Q: What chemical problem does this site on Bacillus cereus acyl carrier protein pose for an antibody?

A: The largely helical surface mixes many acidic side chains with exposed hydrophobic ones and an arginine. A binder must cover the greasy parts without burying unpaired charges. Every structure and effect described here comes from a computed prediction of the interface, not a measurement.

Q: The target sequence is: MADVLERVTKIIVDRLGVEETEVVPAASFKEDLGADSLDVVELVMQLEDEFEMEISDEDAEKIATVGDAVTYIESHL

The starting antibody Fv is: VH: QVQLVQSGAEVKKPGASVKVSCKAFGYNFRRFVIHWVRQAPGQGLEWVGWIVIRIAMTNYAQKFQGRVTMTRDTSISTAYMELSRLRSDDTAVYYCARHYSSPKGLDIWGQGTMVTVSS VL: DIQMTQSPSSVSASVGDRVTIACRASESIRKLLNWYQQRPGKAPQLLIYAASNLQSGVPSRFSGSGSGTDFTLTINSLQPEDFATYYCQQSRSSPFTFGGGTKLEIK

The predicted pose of the binder on its target:
Amino acid sequence: MADVLERVTKIIVDRLGVEETEVVPAASFKEDLGADSLDVVELVMQLEDEFEMEISDEDAEKIATVGDAVTYIESHL
Amino acid sequence: QVQLVQSGAEVKKPGASVKVSCKAFGYNFRRFVIHWVRQAPGQGLEWVGWIVIRIAMTNYAQKFQGRVTMTRDTSISTAYMELSRLRSDDTAVYYCARHYSSPKGLDIWGQGTMVTVSS
Amino acid sequence: DIQMTQSPSSVSASVGDRVTIACRASESIRKLLNWYQQRPGKAPQLLIYAASNLQSGVPSRFSGSGSGTDFTLTINSLQPEDFATYYCQQSRSSPFTFGGGTKLEIK
């Protein structure tokens, strides 16, 4: 749990160029962290690489917050 | 060696179409985005659009919307840009460039393809 | 669309000089600003990404700074091979717009 959030946070900071303190579970990628659709696609692809999993396009569309991403990854480990 | 190799120069008449290819070597083509950027003679760089290779999702600059189509063939690690209804102000060098992530920029560029549109 | 304004449009300087090039975004792009060098007749090459990170193989005399809307590229101790045109580009959102360029001439 904490390991997944920490690893996801590093990816989000790397991809979006935001401050680590902005990356909280409730944060929306688009509304709070300023991501556009390309950023979200890139994030999903890097999460797949980091956690060695496949995230369908349908599931990726449901990932709207940092918490959504963490929950998804934890449920598929 | 990581590189992008583009197709050769093209001479076209107004109203025609051109399709430029960009073949990727030395990296996992599916995991990246390809951008297309053009440069008219003596002018600056102008962003045309991108294609996310894995899913073929595209985004184009407004001025090219309806005239540009970006595609790819992952079996040969090649991206394509097609520009239709050419006009003289489309004369430019067209570059493809690789994109991993927003903060990383366009780290590998093709050599460029000159497209000349003249009567 | 985010407009990128680059200044000056050209600069002449001597070997050994310090040169600073400015780039201003029409709205905040945080630190999502890249710098490219284009030598005559060549494709652009990435110099700096995320405002201040040097791309692998780029000499340490190049540096970048800034966040939000105001960014600078600095070349310390200018070398003959640095004559080129320099472009900034925002990578915050599509369209990923470029600045107008700065041509650096070395005397």

With each chain numbered sequentially, what do heavy-chain R31→K and I55→L do?

A: R31 forms a salt bridge with target D49, and I55 grazes target V41. The pair is predicted to be tolerated. Lysine reaches target E48 and D49, and leucine rests against target V41 and D57, but without a net gain the parent stays. Only improvements are carried forward.

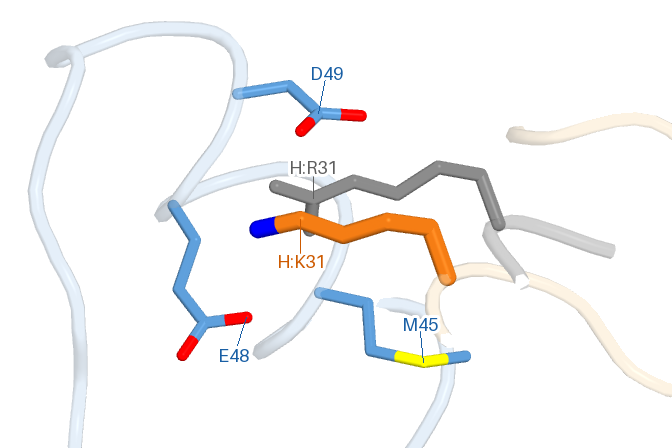
Heavy-chain R31→K near target M45, E48 and D49, with the old side chain gray, the new orange and the target blue. These views use one predicted model apiece and draw its polar contacts as dashes; some don't hold up in repeat predictions, and the text doesn't count them.

Q: What about heavy-chain H99→K with P103→E?

A: H99 brushes target L38 and E42, while P103 lies against target R15. These mutations are expected to reduce affinity. No reliable pose emerges, so the cause is unclear.

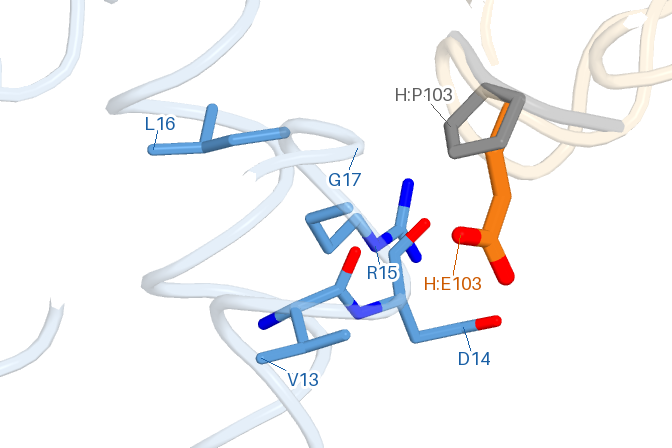
Heavy-chain P103→E near target D14 and R15.

Q: And heavy-chain Y100→T with S101→K?

A: Both residues contact target R15, and Y100 hydrogen-bonds to target Q46. Predicted affinity hardly changes. Threonine makes little contact, but the new lysine's backbone bonds to target R15, and salt bridges gained elsewhere may compensate.

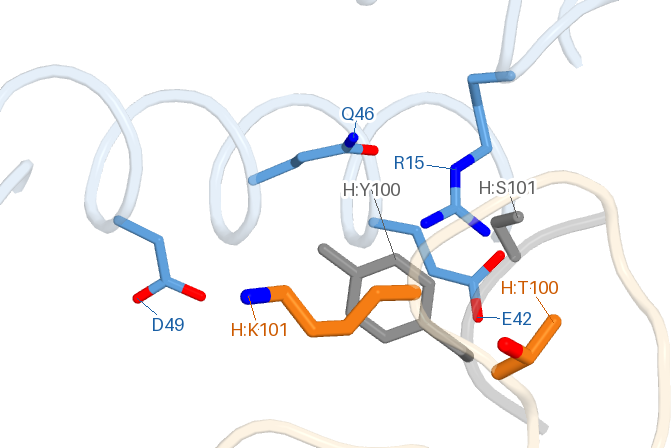
Heavy-chain Y100→T and S101→K near target R15, E42 and Q46.

Q: How do heavy-chain W50→M and M57→L fare?

A: W50 covers target L38, and M57 covers target V41. The candidate is predicted to bind more weakly and has no dependable pose. Both replacements are hydrophobic, so shape may matter here.

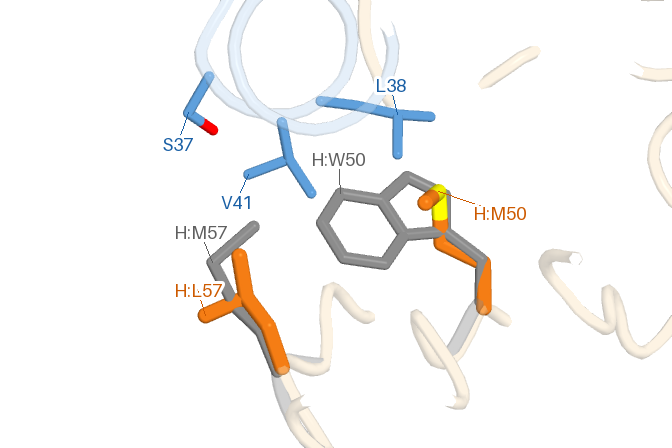
Heavy-chain W50→M and M57→L near target L38 and V41.

Q: Suppose heavy-chain S102→R accompanies light-chain R30→F?

A: S102 hydrogen-bonds to target D39, and R30 to the backbone of target L33. The combination is predicted to be damaging. Losing those bonds could contribute, though the resulting geometry is uncertain.

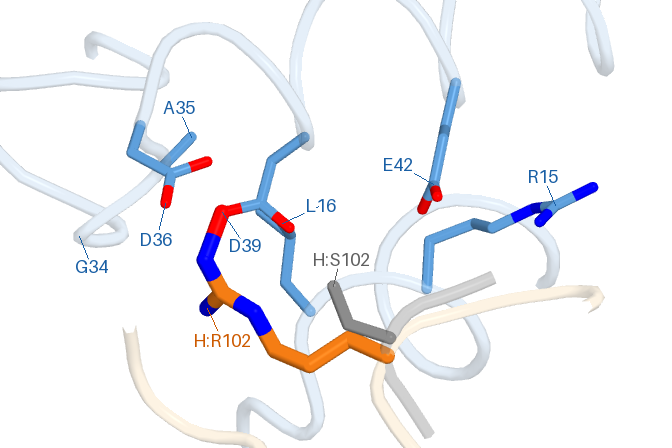
Heavy-chain S102→R near target R15, D39 and E42.

Q: What happens with heavy-chain P103→K and light-chain R92→S?

A: The proline meets target R15, and R92 bonds to the backbone of target G34. Weaker binding is predicted, without a settled pose. Lysine might repel the target's arginine, but this pair alone cannot assign blame.

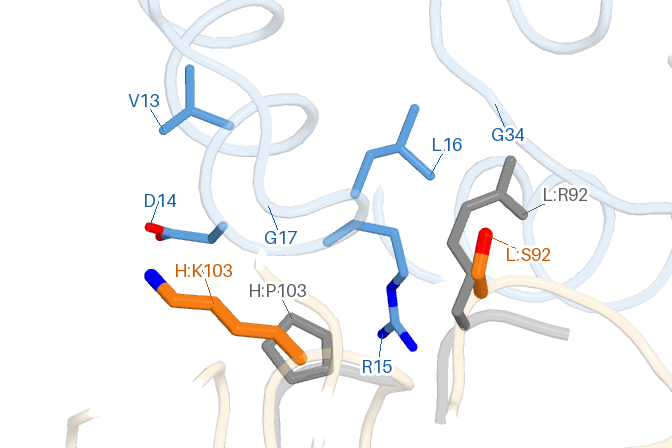
Heavy-chain P103→K and light-chain R92→S near target R15 and G34.

Q: And heavy-chain V33→R with I55→N?

A: V33 lightly touches target L38 and E42, as I55 does target V41. The mutations are expected to reduce affinity sharply. Arginine may be too bulky there, although no trustworthy structure supports that guess.

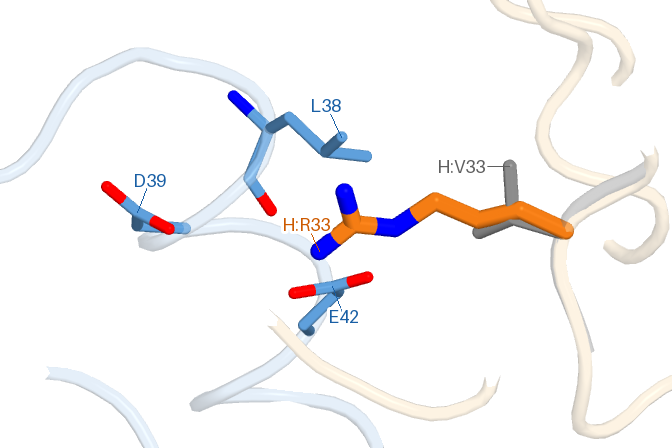
Heavy-chain V33→R near target L38, D39 and E42.

Q: What if light-chain R92→S comes with heavy-chain P103→G?

A: The original residues again contact target G34 and R15, respectively. This pair is predicted to be tolerated. Both replacements make scant contact, while heavy-chain K104 gains a salt bridge to target D39. Since the serine is shared, the earlier loss points to lysine at heavy-chain 103.

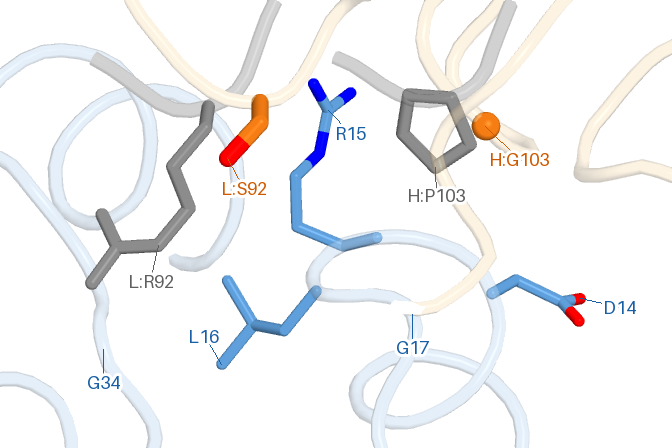
Heavy-chain P103→G and light-chain R92→S near target R15 and G34.

Q: How about heavy-chain V52→G with light-chain R30→Y?

A: V52 sits against target M45, and R30 against target G34. Much weaker binding is predicted. With no convincing pose, the effects of removing valine and adding a ring cannot be separated.

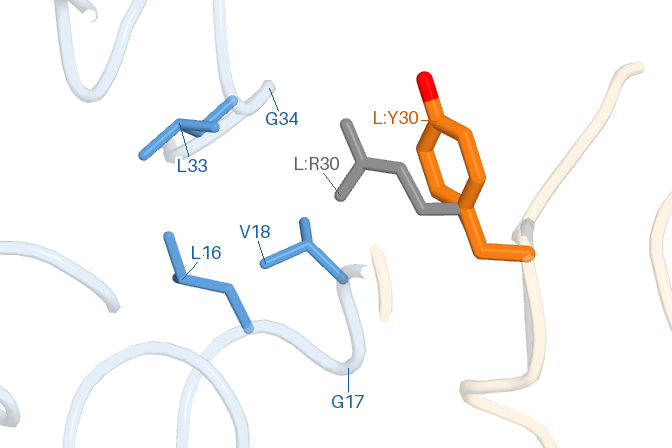
Light-chain R30→Y near target L33 and G34.

Q: What does light-chain R30→L do alone?

A: It removes the arginine that contacts target L33 and G34, and is expected to leave affinity about the same. The antibody shifts and leucine meets target G17, with gains and losses elsewhere apparently balancing.

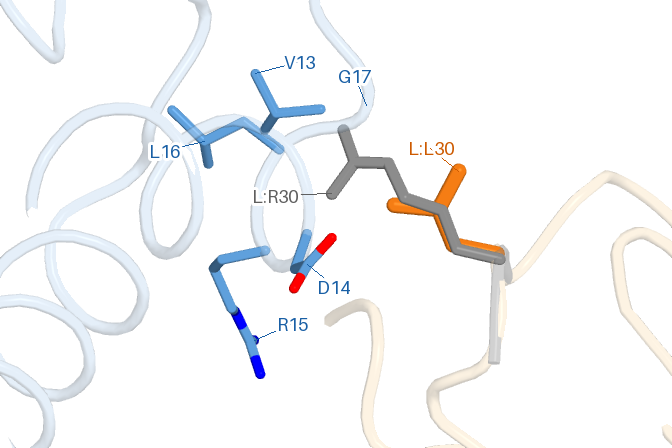
Light-chain R30→L near target L16 and G17.

Q: What happens with heavy-chain P103→W and light-chain R92→Y?

A: P103 rests against target R15, and R92 hydrogen-bonds to the backbone of target G34. The pair is predicted to be damaging. The bulky rings may crowd the interface, but the pose is too uncertain to show whether either does.

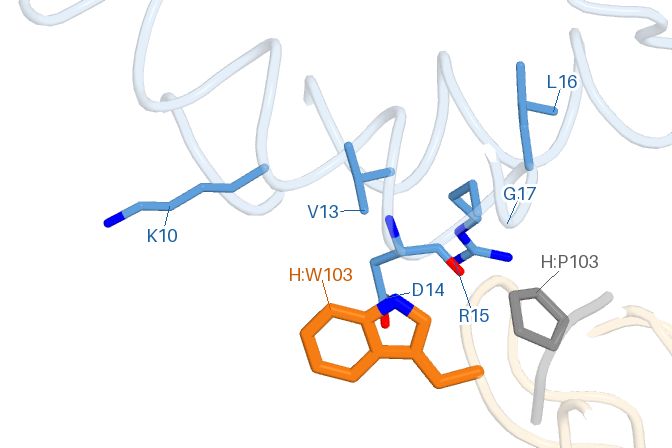
Heavy-chain P103→W near target D14, R15 and L16.

Q: And light-chain R30→L together with heavy-chain K104→R?

A: R30 contacts target L33 and G34, while K104 only skims target D14. This candidate is predicted to bind more tightly and becomes the parent. In a shifted pose, the new arginine lies against target L38 and bridges target D39 and E42, despite the like charge of target R15 nearby. Heavy-chain R30 and R54 also pair with target D57.

Leucine has no stable contact and is neutral alone, so the arginine probably supplies the gain, its broad guanidinium group suiting two neighboring carboxylates.

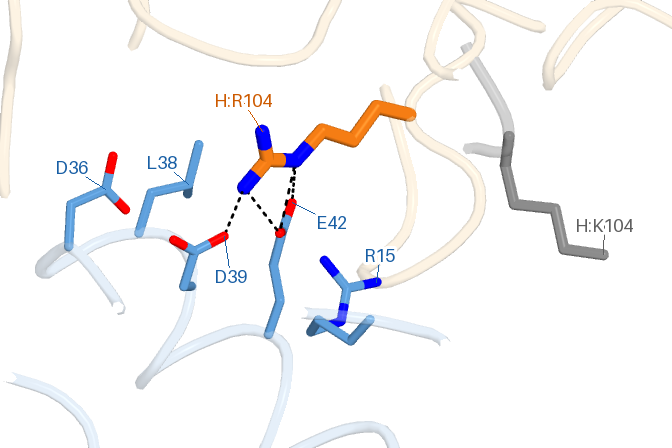
Heavy-chain K104→R near target R15, L38, D39 and E42.

Q: What about heavy-chain M57→Y with H99→K?

A: In this parent, M57 touches target S37 and H99 hydrogen-bonds to target E42. The pair is predicted to be severely damaging, leaving no reliable pose. The lysine recurs from another unfavorable pair, which makes it suspect without isolating it.

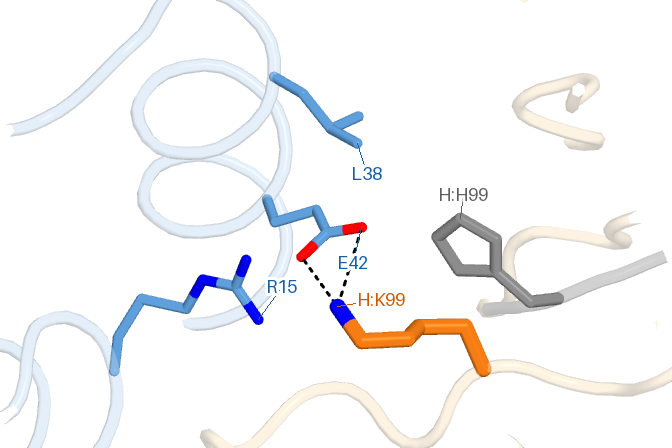
Heavy-chain H99→K near target R15, L38 and E42.

Q: How does heavy-chain S101→A fare?

A: Serine nestles against target E42 and M45, its backbone bonding to target R15. The mutation is predicted to be advantageous and is kept. Alanine makes the same contacts, so they do not explain the gain; perhaps it avoids the cost of burying a hydroxyl.

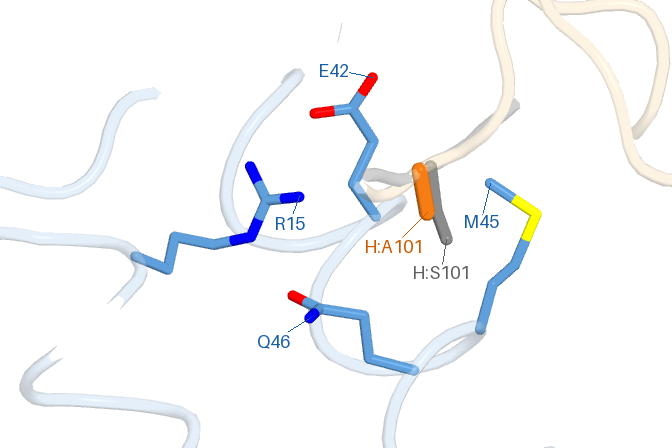
Heavy-chain S101→A near target R15, E42 and M45.

Q: And heavy-chain R54→G with M57→V?

A: R54 bridges target E48 and D57 and bonds to the backbone of target I55, while M57 meets target S37. Expected affinity falls steeply. Neither replacement holds a contact, and the lost salt bridges are a plausible cause, though both mutations may contribute.

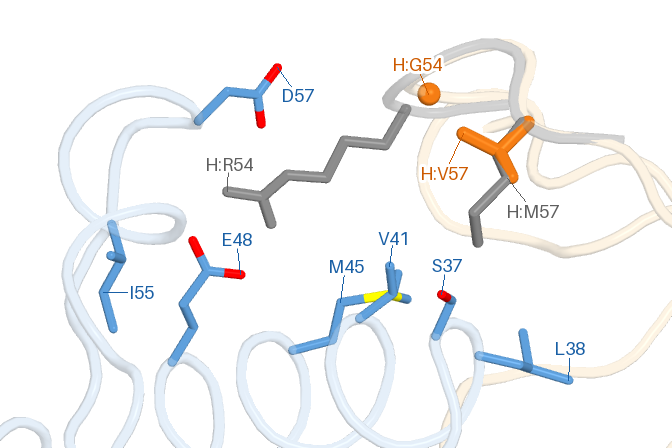
Heavy-chain R54→G and M57→V near target S37, E48 and D57.

Q: What does heavy-chain P103→N do?

A: Proline has no persistent target contact in this parent. The candidate is predicted to bind far more weakly. Asparagine hydrogen-bonds to target R15, but heavy-chain Y100 loses its bond to target D49. Proline may support a loop shape that glycine could also adopt in the earlier parent.

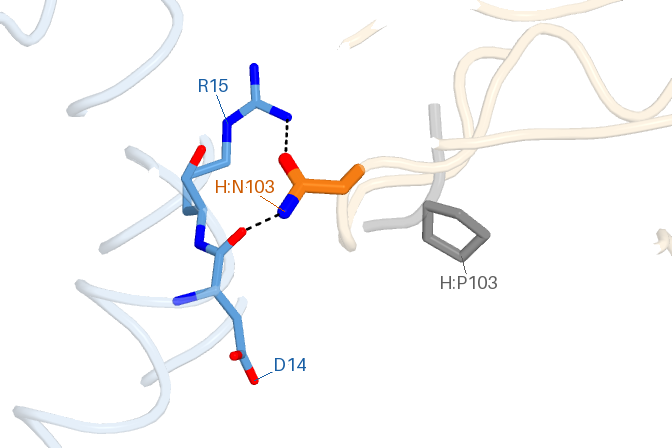
Heavy-chain P103→N near target D14 and R15.

Q: What about heavy-chain S102→D with light-chain L32→F?

A: S102 now rests against target Q46, and L32 has no lasting contact. The pair is expected to enhance affinity and is kept. Aspartate adds a hydrogen bond to target Q46, while phenylalanine lies against target R15, possibly in a cation–π interaction. Either could account for the gain.

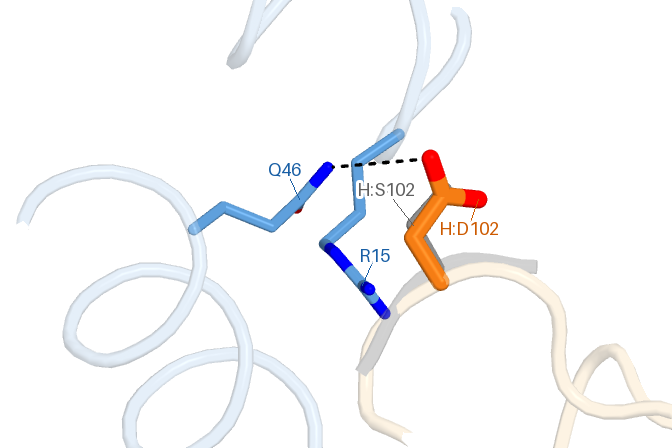
Heavy-chain S102→D near target R15 and Q46.

Q: Which design is best overall?

A: The one combining heavy-chain S101→A, S102→D and K104→R with light-chain R30→L and L32→F. It has a confidently modelled interface and is predicted to bind far more tightly than the start.

Its sequence is: VH: QVQLVQSGAEVKKPGASVKVSCKAFGYNFRRFVIHWVRQAPGQGLEWVGWIVIRIAMTNYAQKFQGRVTMTRDTSISTAYMELSRLRSDDTAVYYCARHYADPRGLDIWGQGTMVTVSS VL: DIQMTQSPSSVSASVGDRVTIACRASESILKFLNWYQQRPGKAPQLLIYAASNLQSGVPSRFSGSGSGTDFTLTINSLQPEDFATYYCQQSRSSPFTFGGGTKLEIK

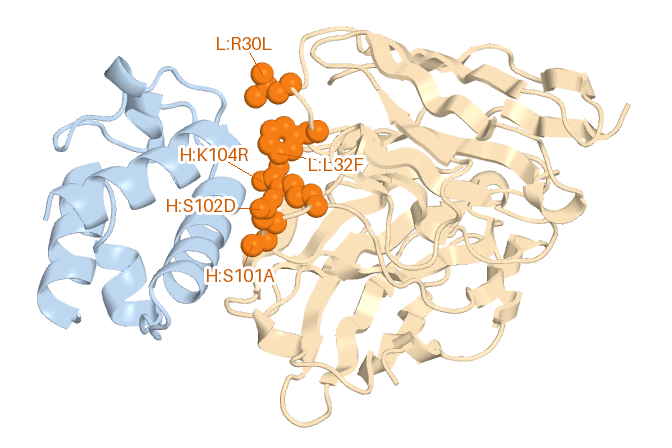
The final complex, with the target pale blue, the antibody pale orange and changed side chains as orange spheres.

Q: So what does this target want from a binder?

A: The predictions favor arginines placed at its acidic clusters: heavy-chain R104 at target D39 and E42, and heavy-chain R30, R31 and R54 around target E48, D49 and D57. They favor aromatic cover from heavy-chain W50 on target L38 and light-chain F32 on target R15, with a small heavy-chain A101 beside target M45. Heavy-chain H99, Y100 and D102 supply hydrogen bonds to target E42, D49 and Q46, respectively.

The predictions discourage adding positive charge indiscriminately, trimming the heavy-chain CDR2 side chains that face the target, and replacing heavy-chain P103 with larger residues, even when it appears to touch nothing.